Q: The target is the transcription-repair coupling factor from Spirosoma: MFVHTVFFWLRHPESQDDHQALRAGLEGLKSITDITTAYVGTPAETRRPVIDHSYDFALTLVFADKAAHDAYQVHPGHLAFVDKCSHLWERVQIYDAVS

The starting nanobody, numbered sequentially along its chain, is: QVQLQESGGGTVQPGGSLKLSCSAAPERGVDIAFMGWFRQAPGQEREFVAGILWDSDSTYYADSVKGRFTISRDNAMNAVYLQMNSVKAEDTAVYYCAALLYITTSDRPLPALYWGQGTQVTVSS

A: All structures and effects here come from comparing computed models, not from measurements.

Q: Take the binder's Arg108→Lys + Pro111→Ile + Ala112→Lys, in CDR3. Arg108 grazes target Arg11, Pro111 rests on target Trp89 and Val92, and Ala112 brushes target Val82 and Ser86. Does this undermine the starting design's predicted binding?

A: No, it builds on it, and this mutant becomes the reference. Lys108 forms a salt bridge with target Glu90, while the backbones of Ile111 and Pro109 hydrogen-bond to target Trp89 and Val92, respectively. Replacing proline frees a backbone NH, which may help, but no single substitution can take the credit.

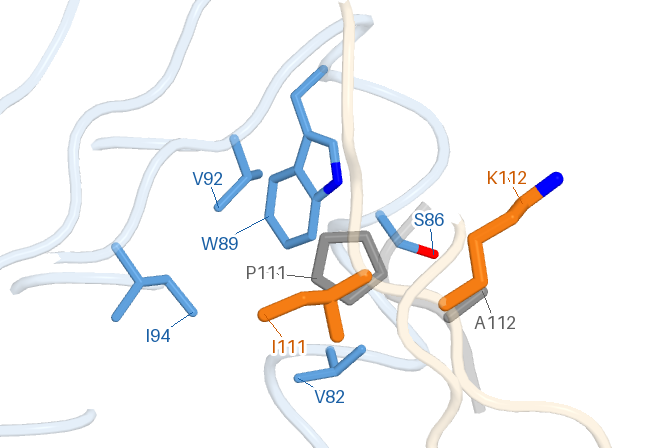
Pro111→Ile and Ala112→Lys near target Val82, Ser86, Trp89 and Val92, with old side chains gray, new ones orange and target residues blue. In every panel, a dashed line is a polar contact in that particular model; the discussion ignores those that don't recur across predictions.

Q: In Lys108→Arg + Pro109→Leu + Leu113→Tyr, the first two positions hold those links to target Glu90 and Val92, and Leu113 lies against target Leu79 and Asp83. How is the predicted affinity classified?

A: Strongly affinity-reducing, so the reference stays. The model finds no reliable binding arrangement. Tyrosine might crowd the target helix, but there are no contacts to confirm that.

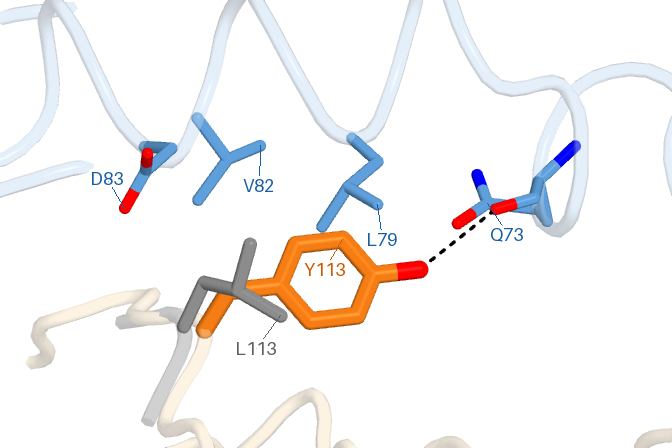
Leu113→Tyr beside target Leu79, Val82 and Asp83.

Q: The binder's Phe34, in CDR1, sits against target Val74 and Leu79. With Phe34→Val, does the modelled hold change?

A: Yes, it holds on far better, giving a new reference. Valine keeps both contacts, while binder Phe48 reaches target Leu79, Ser58 reaches target Asp70, and Tyr60 shifts from target Ala71 to His75. A smaller hydrophobic side chain probably lets the surrounding surface settle against the helices.

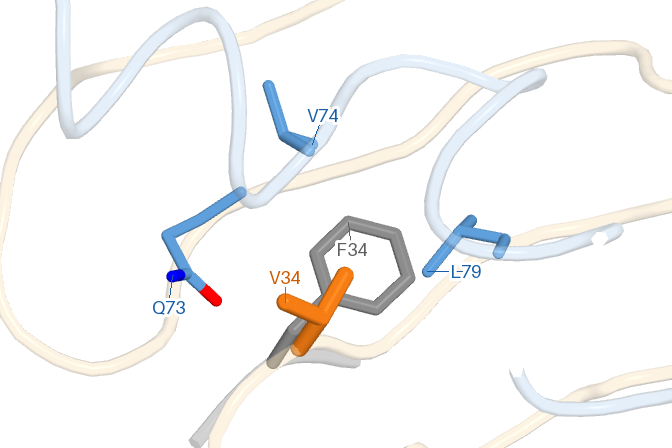
Phe34→Val beside target Val74 and Leu79.

Q: Binder Ile111 now nestles among target Val82, Val92 and Ile94, with its backbone bonded to Trp89. Does Ile111→Asp undermine the predicted binding?

A: Yes, severely, and it is dropped. Aspartate only skims the target, and binder Pro109 loses its backbone bond to target Val92. A charge is probably costly to bury in this hydrophobic patch.

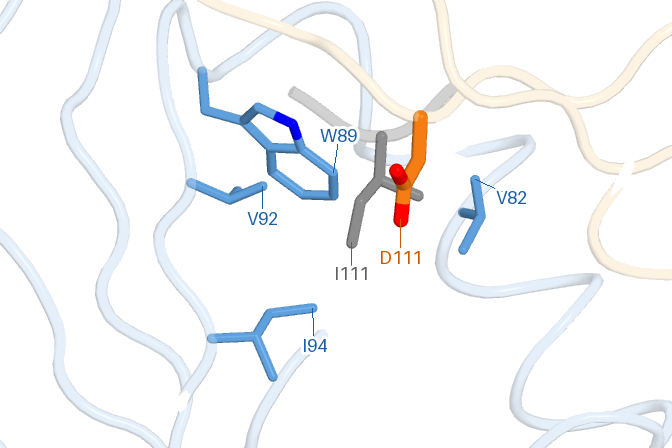
Ile111→Asp near target Val82, Trp89, Val92 and Ile94.

Q: Consider Ser58→His + Ile111→Tyr + Leu113→Phe. Ser58, in CDR2, touches target Asp70, Ile111 occupies that patch, and Leu113 meets target Asp83. Is this predicted to enhance affinity, reduce it or be neutral?

A: Affinity-reducing, so the reference stands. His58 and Phe113 touch more of the target, and Tyr111 hydrogen-bonds to target Gln73, but it no longer packs against Val92 and Ile94. That loss may outweigh the gains, though the three effects cannot be separated.

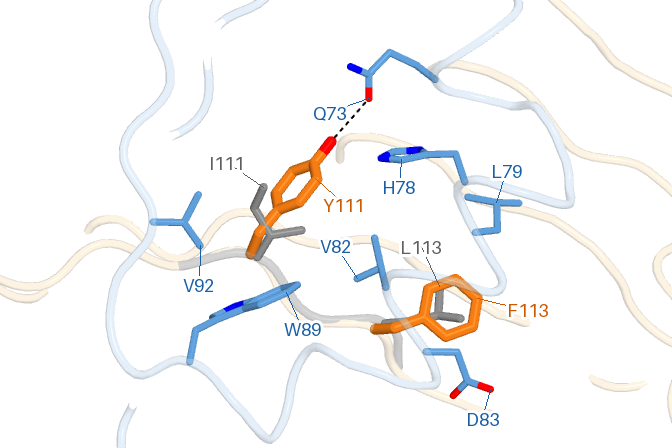
Ile111→Tyr and Leu113→Phe near target Gln73, Leu79, Val82, Asp83 and Val92.

Q: What about Ala33→Val + Pro109→Phe? Ala33, in CDR1, has no lasting target contact, and Pro109 pairs its backbone with target Val92. Is the modelled grip any different?

A: Yes, it is better, and this becomes the reference. Phe109 keeps the backbone pairing and adds packing on target Gln93. Binder Tyr102 gains a hydrogen bond to target Gln73, although Ser58 and Ile111 each lose a contact. The ring lying along the target strand is a plausible cause, but Val33 could contribute indirectly despite staying off the target.

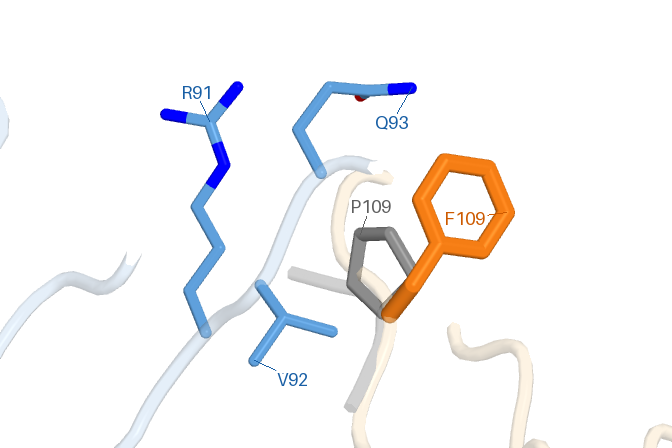
Pro109→Phe beside target Arg91, Val92 and Gln93.

Q: The binder's Thr59, in CDR2, only brushes target Val74. Does Thr59→Gly undermine the reference's predicted hold?

A: Yes, and it is not kept. Glycine makes no stable contact, binder Val34 and Phe48 lose target Leu79, and Tyr60 slips from target His75 to Ala71. Threonine favors strand structure, so it may support its neighbors in a way flexible glycine cannot.

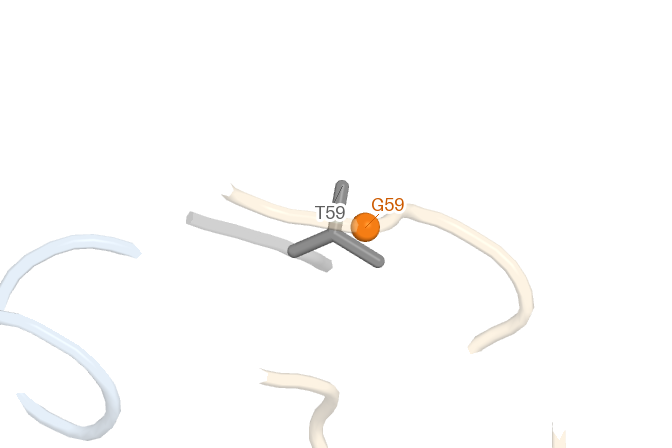
Thr59→Gly, with no target residue close enough to draw.

Q: Binder Ser106, in CDR3, has no consistent target contact. How would you classify Ser106→Gly for predicted affinity?

A: Neutral, leaving the reference unchanged. Glycine also stays clear of the target, and the loop apparently tolerates the extra flexibility.

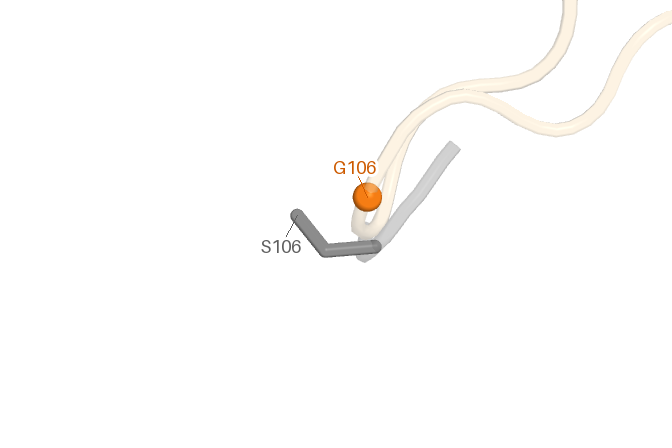
Ser106→Gly, with no target residue near enough to show.

Q: Binder Tyr102, in CDR3, hydrogen-bonds to target Gln73 and leans on Ile94. Does Tyr102→Asp alter the modelled hold?

A: Not really, and Tyr102 stays. Aspartate loses both contacts, while binder Ser58 regains target Asp70. The tyrosine's interactions seem to contribute little overall.

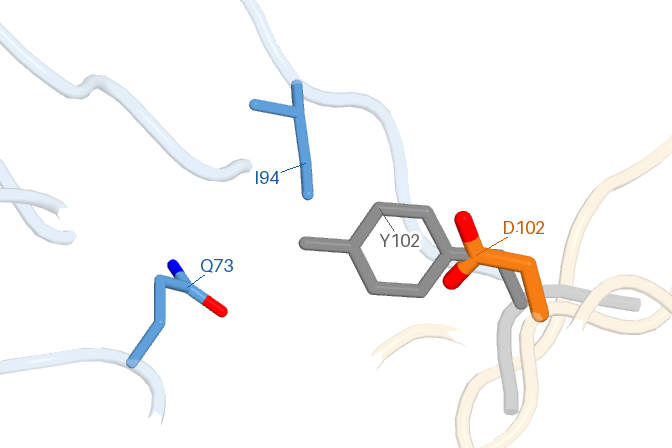
Tyr102→Asp near target Gln73 and Ile94.

Q: Leu100→Ile + Ile111→Arg + Leu113→Arg changes three CDR3 residues. Leu100 covers target Leu79 and Val82, Ile111 packs against target Val82 and Val92, and Leu113 touches target Asp83. Does this undermine the predicted binding?

A: Yes, badly, so it is discarded. No dependable complex emerges. A charge at 111 may again be at odds with the hydrophobic patch, but the other substitutions could share the blame.

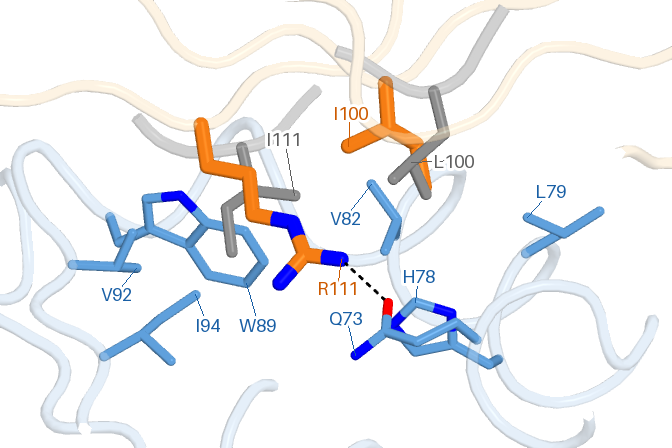
Leu100→Ile and Ile111→Arg near target Leu79, Val82, Val92 and Ile94.

Q: In Asp31→Glu + Ser106→Gly, neither original residue, in CDR1 and CDR3 respectively, steadily touches the target. Which class does the prediction give?

A: Neutral, and neither is carried forward. Both replacements remain off the target. Binder Tyr102 loses its hydrogen bond to target Gln73, further suggesting that this bond is dispensable.

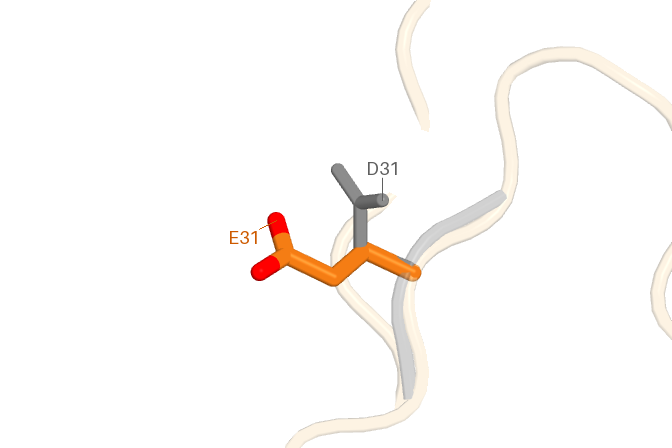
Asp31→Glu, with no target residue within drawing range.

Q: Binder Ser58 now only grazes target Asp70, Ala71 and Val74. With Ser58→Lys, is the binder expected to hold on differently?

A: Much the same as before, so the reference remains. Lysine packs against target Asp70 and Ala71, and binder Phe109 adds packing on target Val92. No salt bridge to Asp70 appears, perhaps explaining why the positive charge earns nothing.

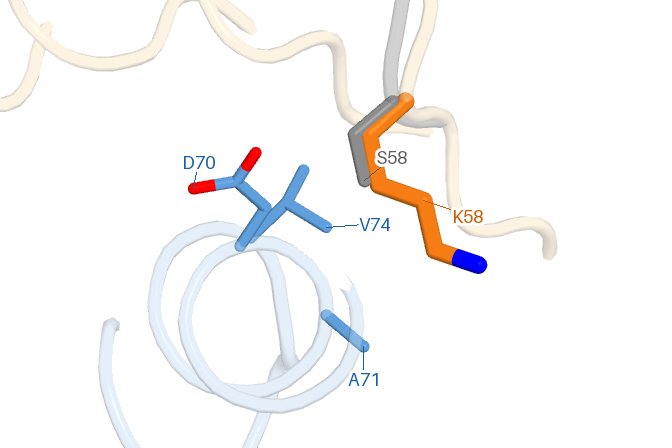
Ser58→Lys beside target Asp70, Ala71 and Val74.

Q: In the reference, binder Lys108 lies against target Arg91. Does Lys108→Arg alone undermine the predicted binding?

A: No, it keeps pace, and Lys108 is retained. Arginine keeps that contact and forms a salt bridge with target Glu90, perhaps too exposed to water to add much. This suggests that the earlier collapse with Arg108 owed more to Leu109, Tyr113 or the combination.

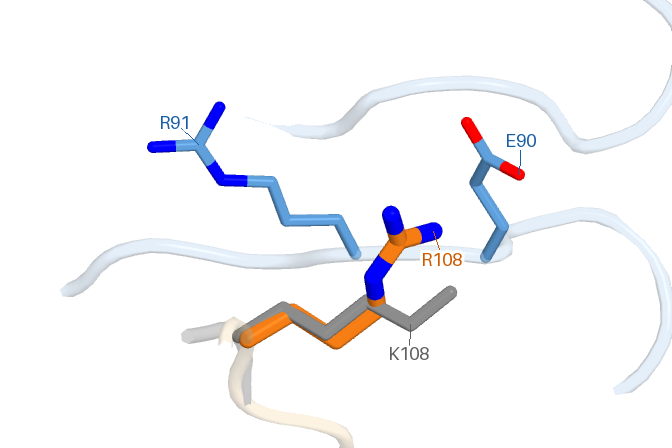
Lys108→Arg beside target Glu90 and Arg91.

Q: For Val34→Phe + Ile52→Phe, Val34 contacts target Val74 and Leu79, while Ile52, in CDR2, just reaches target Val74. Where does the predicted affinity fall?

A: It is strongly reduced, and the mutant is set aside. Phe34 touches the same pair, and Phe52 has no stable target contact. Binder Phe48 loses target Leu79, and Tyr60 loses target His75 and Pro76. This largely reverses the rearrangement seen with Phe34→Val, pointing to bulk at 34, though Phe52 may add to the damage.

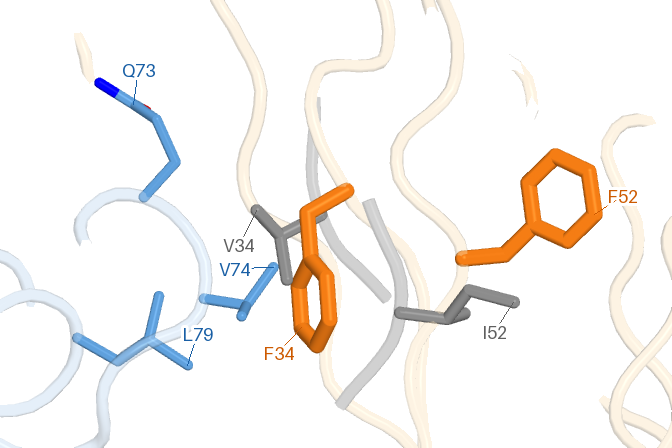
Val34→Phe and Ile52→Phe near target Gln73, Val74 and Leu79.

Q: Binder Tyr60, in CDR2, spans target Val74, His75 and Pro76. Does Tyr60→Glu change the modelled grip?

A: Not really, and Tyr60 is kept. Glutamate retains only target Val74, while binder Phe109 picks up packing on target Val92. The ring's wider contacts may therefore reflect how the binder sits more than they strengthen it.

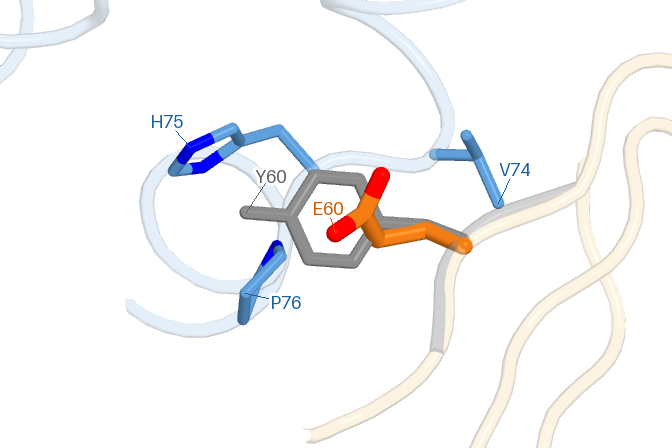
Tyr60→Glu beside target Val74, His75 and Pro76.

Q: Take Tyr102→Asp + Asp107→Gly, both in CDR3. Tyr102 contacts target Gln73 and Ile94, and Asp107 has no regular partner on the target. Does this undermine the predicted binding?

A: No, it keeps pace without replacing the reference. Neither new residue engages the target, and binder Phe109 loses its packing on target Gln93. Tyr102 again looks optional, and even that Gln93 contact may not be essential.

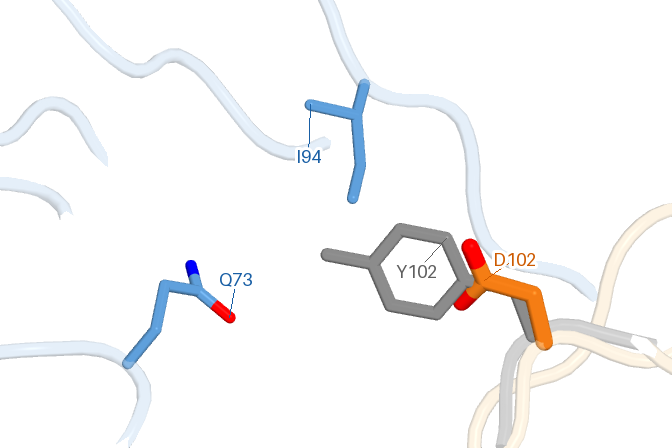
Tyr102→Asp near target Gln73 and Ile94.

Q: Which design comes out best overall?

A: The one carrying Ala33→Val + Phe34→Val + Arg108→Lys + Pro109→Phe + Pro111→Ile + Ala112→Lys. It is predicted to bind far better than the start, with a confidently modelled interface.

Its sequence is: QVQLQESGGGTVQPGGSLKLSCSAAPERGVDIVVMGWFRQAPGQEREFVAGILWDSDSTYYADSVKGRFTISRDNAMNAVYLQMNSVKAEDTAVYYCAALLYITTSDKFLIKLYWGQGTQVTVSS

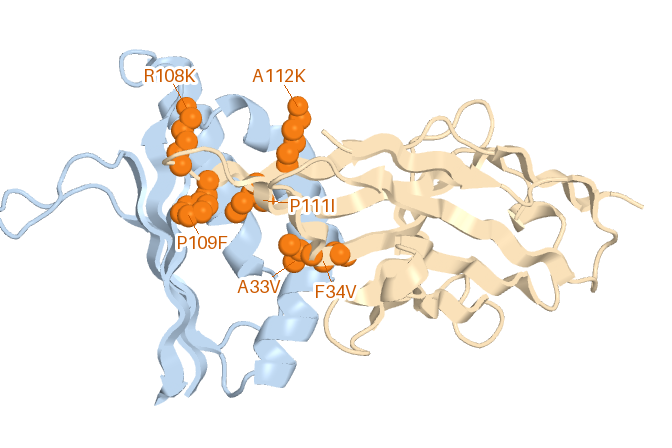
The final complex, with the target pale blue, the binder pale orange and side chains that differ from the start as orange spheres.

Q: What does this target want from a binder?

A: The predictions favor a close hydrophobic fit on its helices, joined to backbone pairing along the neighboring strand. A small nonpolar residue at binder position 34 suits target Val74 and Leu79, with Phe38, Phe48 and Leu100 also surrounding Leu79. Position 111 favors an aliphatic side chain such as isoleucine against target Val82 and Val92. The backbones at 109 and 111 bond to target Val92 and Trp89, and phenylalanine fits well at 109. Leu113 and Trp115 meet target Asp83, although neither is tested alone.

Binder positions 31, 58, 60, 102, 106, 107 and 108 tolerate the substitutions tried, and extra contacts at 58 or 108 bring no predicted gain. The models argue against bulk at 34, charge at 111 and glycine at 59, and more tentatively against aromatic or charged replacements for Leu113, which appear only in combinations.